The starting design was an antibody Fv modelled against a glutaredoxin domain-containing protein from Bacillales.

Target sequence: MSKQVIVYSADGCVECTYVKQMLENEGIAFEVRDVLKNREYQKEVEKFGFMGIPVTVLGDRAVKGFNPDLKEIVELAKG

Starting Fv: VH: QVQLVQSGAEVKKPGASVKVSCKASGYTFTSYGMHWVRQAPGQGLEWMGETTASDYYPTYNEKFKGKATMTRDTSTSTAYMELSSLRSEDTAVYYCTILDTELFAFDYWGQGTLVTVSS VL: DIVMTQTPLSLSVTPGQPASISCRSSQSLDFFGLYDLFEWYLQKPGQSPKLLIYKASNRYSGVPDRFSGSGSGTDFTLKISRVEAEDVGVYYCFQVLQLPFTFGQGTKLEIK

A model of the two together, with the target as the first chain:
């Protein structure tokens, strides 16, 4: 249970706000990586195979956007 | 005071392109995304897409992918929407608007830009 | 896509009388029990849309208290307790929960 949820995010991103609020509501701790403040975070997003944000990561699982696929990450973070 | 001032009306021929501008003032431009909404003559409103606080990967309504390109210039606090390969059905008023992230609602709107595509 | 269905599509009201507009979404707009990501906008003739109600029931700043929003989940209502001449225009409901964000068809309000 050592892995932390990471959310790749930027200001002015509606889905990014929804992901962060969902995680807060579920009681899940997460780290925010602002892709506009650090270019290395943009490279990290691309390494997961995505072009854009939000990207939510736990271990080797990554989900782009605000959608039901996030349920897997929520379950794993609670487990 | 928040203002969104759009560029003037355009008349274009089919096949041309047009770039609508939206100059923002009265708020921190880099803290909010910009959204675009279209209204064809006599029709309702359609959400077209959004930019983030910068040009980092806009989100488009699938209906407008390939038609619209949304960009911004933070040095001039101006958002842009370019429409390519214009057709008569692209005739509409195009609005820029900002979403307030506490309200999750569009509380400020530009005055609209009429784009007319005539054959 | 979430479909937003307004009824009626047109409404003619005697000044001073109440008006009510309904909007139904094809999916719940509830956001984790916190609020509904649902809004009402008014577009007066020749103007840009203006926000009236956000999160289903909250009046935006400067909106007269004769406007009220209610409902949750999939069923929402805008009420105008006493219609005035300046209320003429097209009313749109809007969901901001799921991409693409979508408006209702609009309800045109006219004065009899």
């Amino acid at each position: 249970m050592s892995k932390q949820v990471i959310v790749y995010s930027a200001d002015g991103c509606v889905e990014c706000t929804y992901v962060k609020q969902m995680l807060e509501n579920e009681g899940i701790a997460f780290e925010v990586r602002d892709v506009l403040k650090n270019r290395e975070y943009q490279k990290e997003v691309e390494k997961f195979g995505f072009m854009g944000i939000p990207v939510t990561v736990l271990g080797d699982r990554a989900v782009k956007g605000f959608n039901p696929d996030l349920k897997e990450i929520v379950e794993l973070a609670k487990g | 005071q928040v203002q969104l001032v759009q560029s003037g009306a355009e008349v274009k021929k089919p096949g041309a392109s047009v770039k609508v501008s939206c100059k923002a003032s009265g708020y921190t431009f880099t803290s909010y995304g910009m959204h675009w909404v279209r209204q064809a003559p006599g029709q309702g409103l359609e959400w077209m897409g959004e930019t983030t606080a910068s040009d980092y990967y806009p989100t488009y309504n699938e209906k407008f992918k390939g038609k619209a390109t949304m960009t911004r210039d933070t040095s001039t606090s101006t958002a842009y929407m370019e429409l390519s390969s214009l057709r008569s059905e692209d005739t509409a008023v195009y609005y820029c608007t900002i979403l307030d992230t506490e309200l999750f609602a569009f509380d400020y709107w530009g005055q609209g830009t009429l784009v007319t595509v005539s054959s | 896509d979430i479909v937003m269905t307004q009824t009626p599509l047109s409404l003619s009201v005697t000044p001073g009388q109440p008006a009510s507009i309904s909007c139904r979404s094809s999916q719940s707009l509830d956001f984790f029990g916190l609020y509904d990501l649902f809004e009402w906008y008014l577009q007066k003739p020749g103007q840009s849309p203006k926000l009236l109600i956000y999160k289903a029931s909250n009046r935006y700043s400067g909106v007269p208290d004769r406007f009220s929003g209610s409902g949750s989940g999939t069923d929402f209502t805008l009420k105008i307790s006493r219609v005035e001449a300046e209320d003429v225009g097209v009313y749109y409901c809007f969901q901001v929960l799921q991409l693409p964000f979508t408006f209702g068809q609009g309800t045109k309000l006219e004065i009899k």

All structures and effects described here came from computational prediction, not measurement. Numbering runs sequentially along each chain, and antibody residues are marked VH or VL.

CDR-H2 lay against the target's loops, with VH Ala53 hydrogen-bonded backbone to backbone with Asp11, VH Tyr56 on Leu36 and VH Tyr57 on Met51 and Gly52. CDR-H3 and the light chain covered the target's helical residues from Val14 to Asn25. There, target Tyr18 sat among VH Phe104, VL Phe31 and VL Leu37, and hydrogen-bonded to the backbone of VL Val96.

Round 1, VH T52S + VL F31I + VL L97M, was predicted to weaken binding greatly. VL Phe31 had rested against target Tyr18, Gln21 and Phe66, while the other replaced residues only grazed the target. Losing the aromatic ring was a plausible cause, but the variant could not be placed reliably.

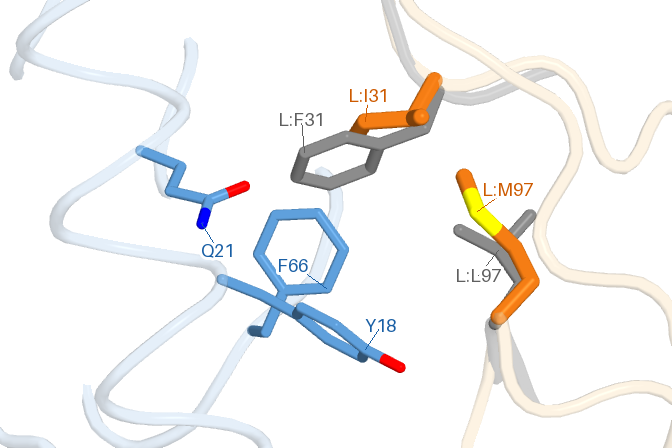
VL F31I + VL L97M overlaid on the earlier pose near target Tyr18, Gln21 and Phe66, with old side chains gray, new ones orange and target residues blue. Dashes in these pictures mark polar contacts in a single prediction; some don't hold up in repeat predictions, and the text doesn't count them.

In round 2, VH A53Y + VL L34F weakened predicted binding. VH Tyr53 reached target Leu36 but gave up the backbone bond to Asp11, and VL Phe34 settled against Asn25 and Glu26. VL Tyr35 also lost its hydrogen bond to target Gln21, so the added packing apparently did not repay the polar losses.

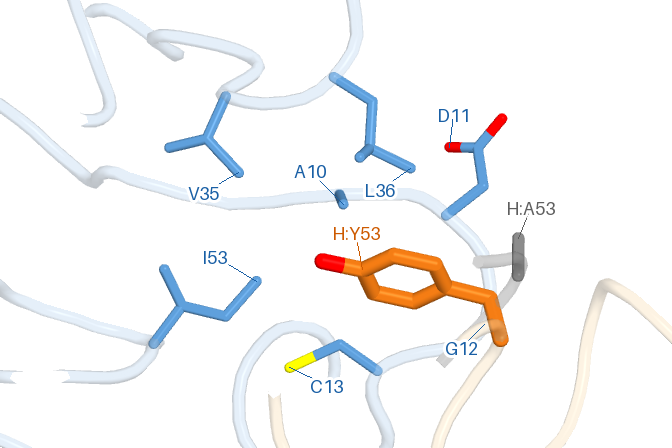
VH A53Y near target Asp11 and Leu36.

Round 3 paired VL L37I + VL V96W, and predicted binding became far weaker. Both original residues had contacted target Tyr18. A bulky indole may have crowded that site, though there was no dependable model to check.

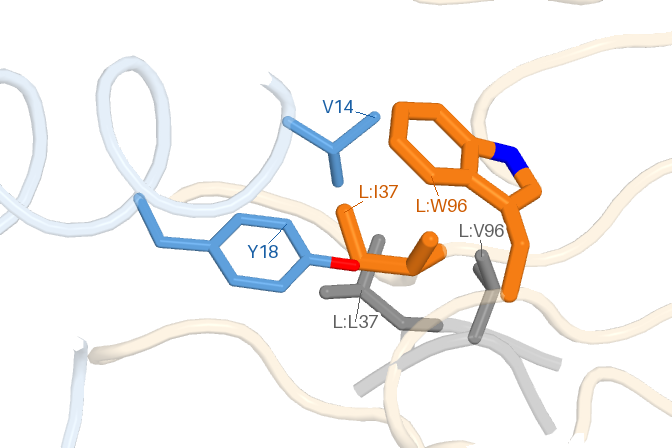
VL L37I + VL V96W beside target Val14 and Tyr18.

VL F31W + VL F101M, in round 4, was predicted to weaken binding sharply. It enlarged the ring beside target Tyr18 and replaced the ring on Val14 with a flexible chain. The docking became uncertain, and either substitution could have been responsible.

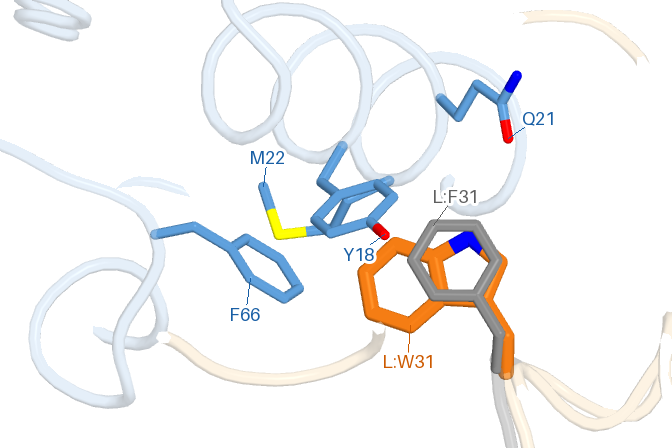
VL F31W superimposed on the earlier pose, with target Tyr18, Gln21, Met22 and Phe66.

Round 5 tried VH T52S + VL F31P + VL V96L, which greatly weakened modelled binding. VL Pro31 kept target Phe66 but no longer covered Tyr18 or Gln21, as might be expected of its shorter reach. VL Leu96 only brushed Val14, without the backbone bond to Tyr18. VH Ser52 made no stable contact, and VH Ala53 let go of Asp11.

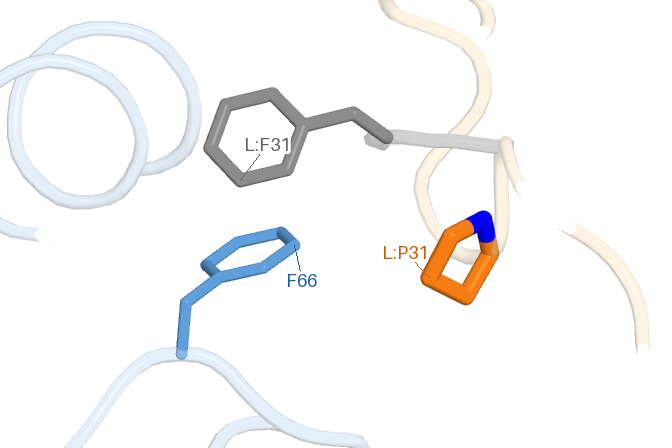
VL F31P beside target Phe66, with the old binder overlaid on the new pose.

Round 6, VH F104T alone, was predicted to strengthen binding. The phenylalanine had touched target Thr17, Tyr18 and Gln21, whereas threonine touched only Tyr18. That shrinking contact did not explain the gain, though a smaller side chain may have fitted more easily against the helix. This became the best design so far.

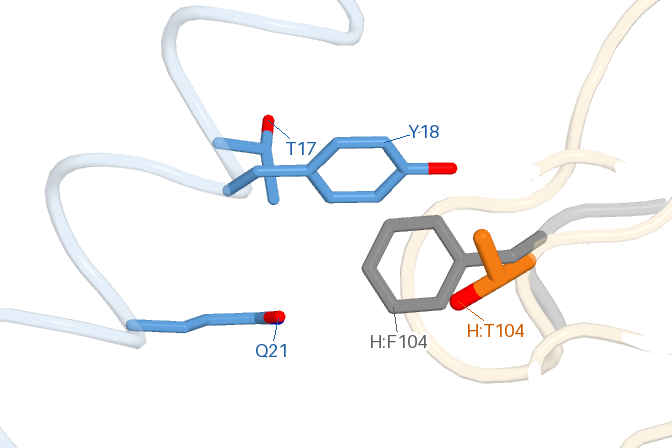
VH F104T facing target Thr17, Tyr18 and Gln21.

On that background, round 7 added VH Y56H + VH Y57P, with a large predicted weakening. VH Tyr56 had contacted target Val35 and Leu36 and hydrogen-bonded to Gln42, while VH Tyr57 had covered Val35 and Met51 through Ile53. Replacing both probably uncovered this largely hydrophobic patch, although no reliable complex emerged.

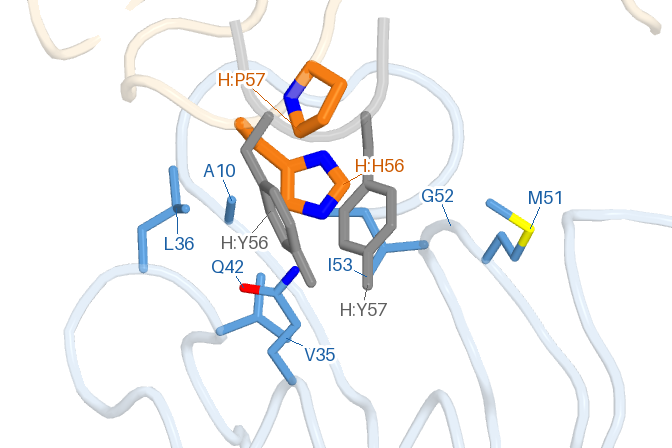
VH Y56H + VH Y57P near target Val35, Leu36, Gln42, Met51 and Ile53.

Round 8, VH T104F + VL F32Y, left predicted binding about the same. VH Phe104 regained its old contacts, and VL Tyr32 lay on target Met22 and Phe66 just as phenylalanine had. The extra hydroxyl seemed tolerated, but the contacts did not show why reversing round 6 cost so little here. Neither substitution was kept.

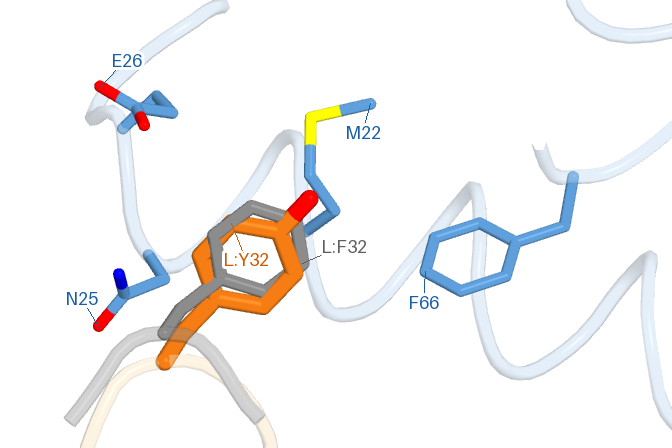
VL F32Y among target Met22, Asn25, Glu26 and Phe66.

In round 9, VH Y56I + VH T104F + VL L99K was predicted to weaken binding. VL Lys99 formed a salt bridge with target Glu15, but VH Ile56 kept only its packing against Gln42, and the large VH Phe104 returned to the helix. A backbone bond from VH Ser31 to target Gly12 replaced that from VH Ala53 to Asp11. The new charge pair was evidently not enough to carry the combination.

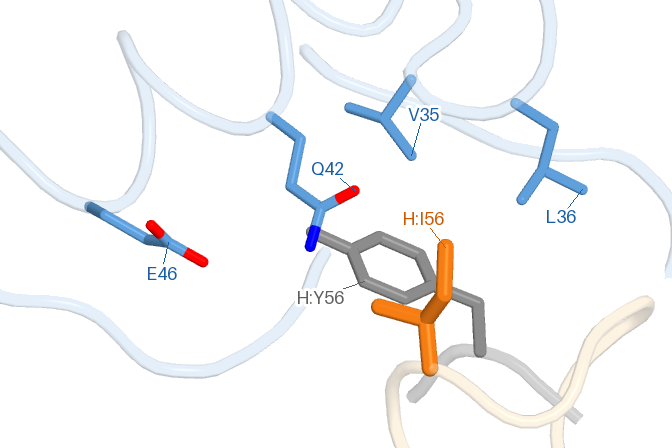
VH Y56I with target Val35, Leu36, Gln42 and Glu46.

Round 10 brought VH G33V + VL F31W and much weaker predicted binding, without a trustworthy placement. VH Gly33 had lain just within reach of target Gly12, where a branched side chain might not fit. VL F31W was also suspect after round 4, although it was never tested alone.

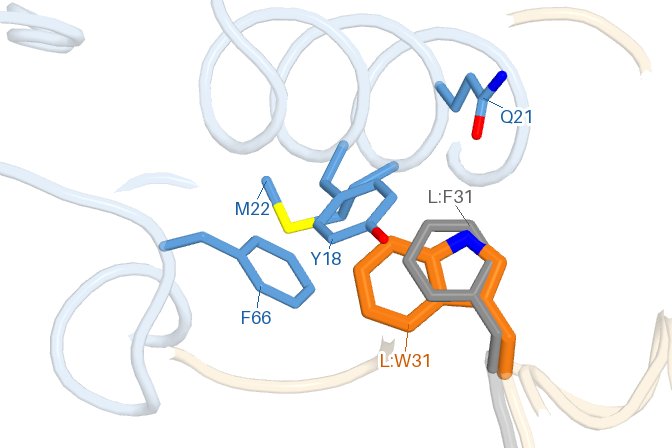
VL F31W laid over the earlier pose beside target Tyr18, Gln21, Met22 and Phe66.

With VH T52I + VH Y57P in round 11, predicted binding was essentially unchanged, and the pair was not kept. VH Ile52 stayed on target Gly12 and Cys13, while VH Pro57 merely skimmed Met51 and VH Tyr56 picked up target Gly52. The proline was thus tolerable here, suggesting that round 7 had suffered from VH His56 or the double replacement, or that VH Ile52 compensated.

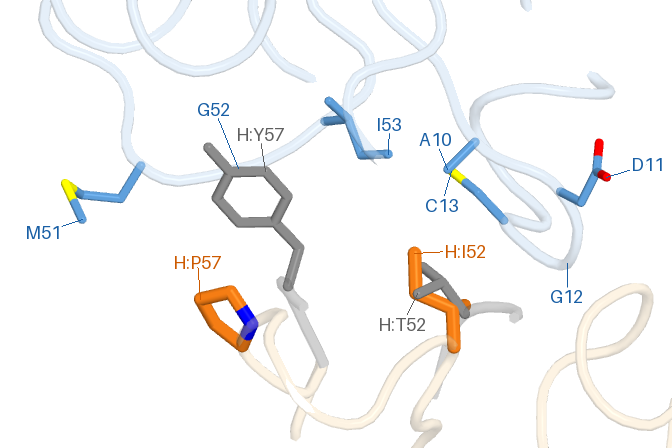
VH T52I + VH Y57P near target Gly12, Cys13, Met51 and Ile53.

Round 12, VH T104F + VL L99K, was predicted to weaken binding severely. This time the lysine hardly reached target Glu15, so the leucine's packing was lost with no salt bridge in return. VH Phe104 again spanned Thr17, Tyr18 and Gln21. Since that reversion had been tolerated in round 8, the lysine looked the likelier liability.

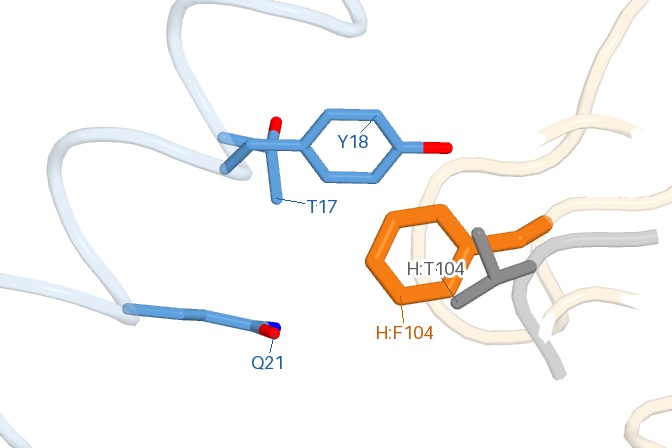
VH T104F against target Thr17, Tyr18 and Gln21.

In round 13, VL F31L + VL L34R made predicted binding far weaker. Leucine kept the hydrophobicity but removed the flat ring beside target Tyr18 and Phe66, and arginine put a long cation near Asn25. With no credible complex, their effects could not be separated.

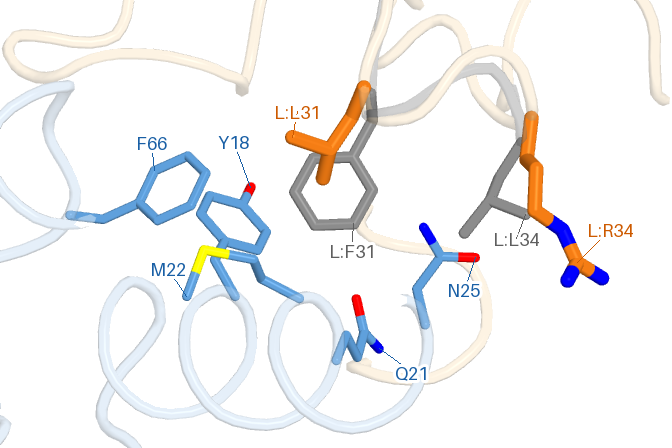
VL F31L + VL L34R overlaid on the earlier pose near target Tyr18, Asn25 and Phe66.

Round 14 combined VH T52L + VH L99W and was predicted to strengthen binding. Where VH Leu99 had reached only target Val14, the broad indole also covered Thr17 and Tyr18, a plausible source of the gain. VH Leu52 kept Cys13 but left Gly12. VH Glu50 now hydrogen-bonded to the Val14 backbone, while VH Ala53 released Asp11. Both substitutions joined VH F104T in the best design so far.

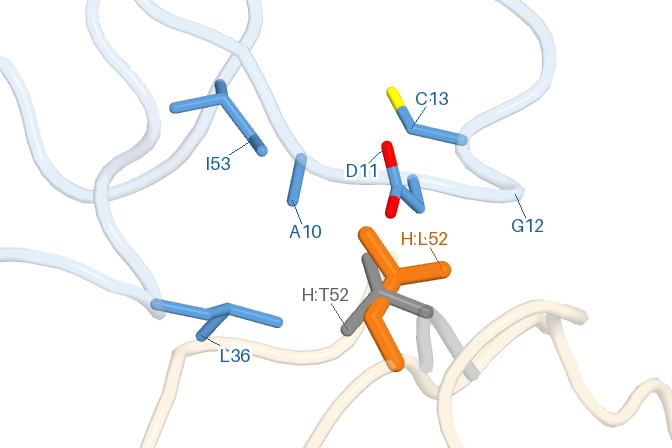
VH T52L beside target Asp11, Gly12, Cys13 and Ile53.

VH Y32R + VH Y56I + VL L34D, in round 15, strengthened predicted binding and was kept. VH Ile56 dropped target Gln42 and Gly52 but retained Val35, Leu36 and Ile53, a good aliphatic match. VL Asp34 turned packing against Asn25 into a hydrogen bond. VH Arg32, like the tyrosine, scarcely met the target, yet the flanking VH Ser31 and VH Gly33 gained backbone bonds to Gly12, perhaps because the loop had reseated. No single substitution could be credited.

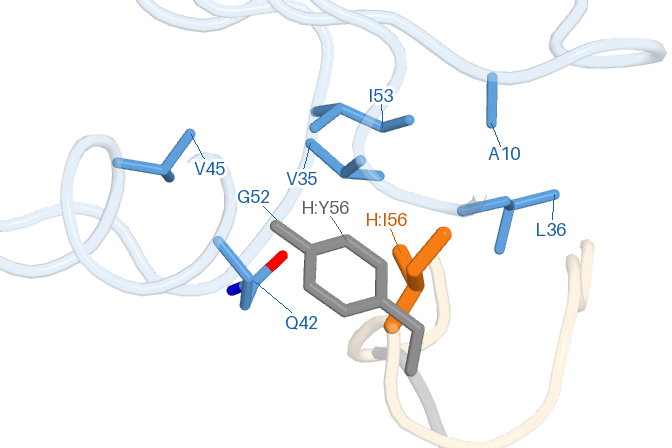
VH Y56I among target Val35, Leu36, Gln42 and Ile53.

The overall best design carried VH Y32R + T52L + Y56I + L99W + F104T and VL L34D. It was predicted to bind far more strongly than the start, with a confidently modelled interface that also included a salt bridge from VH Asp55 to target Arg39.

Final Fv: VH: QVQLVQSGAEVKKPGASVKVSCKASGYTFTSRGMHWVRQAPGQGLEWMGETLASDIYPTYNEKFKGKATMTRDTSTSTAYMELSSLRSEDTAVYYCTIWDTELTAFDYWGQGTLVTVSS VL: DIVMTQTPLSLSVTPGQPASISCRSSQSLDFFGDYDLFEWYLQKPGQSPKLLIYKASNRYSGVPDRFSGSGSGTDFTLKISRVEAEDVGVYYCFQVLQLPFTFGQGTKLEIK

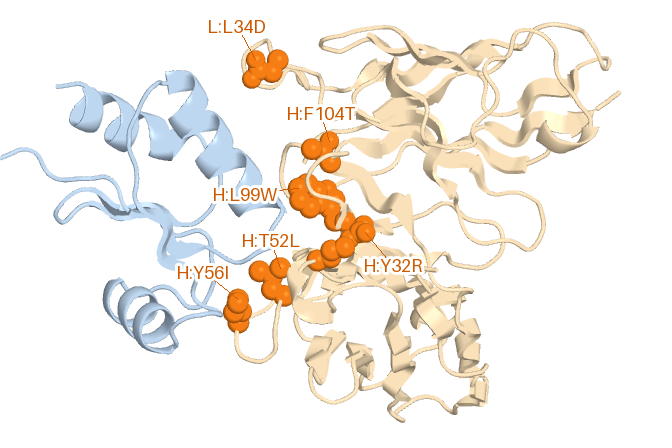
The final complex, with the target pale blue, the binder pale orange and the side chains that differ from the start as orange spheres.

For this target, the predictions favored hydrophobic cover around Val14 and Tyr18: tryptophan at VH 99, a small threonine at VH 104, and the original VL Phe31, Leu37, Val96 and Phe101. An aromatic ring at VL 32 suited target Met22 and Phe66. Against the target's loops, they favored aliphatic side chains at VH 52 and VH 56, in the combinations above, and a CDR-H1 backbone free to pair with Gly12. A hydrogen-bond acceptor at VL 34 suited target Asn25.

They disfavored every variant that replaced VL Phe31, enlarged VL Val96, VH Gly33 or VH Ala53, or put lysine at VL 99, though each of those substitutions was only tried alongside others.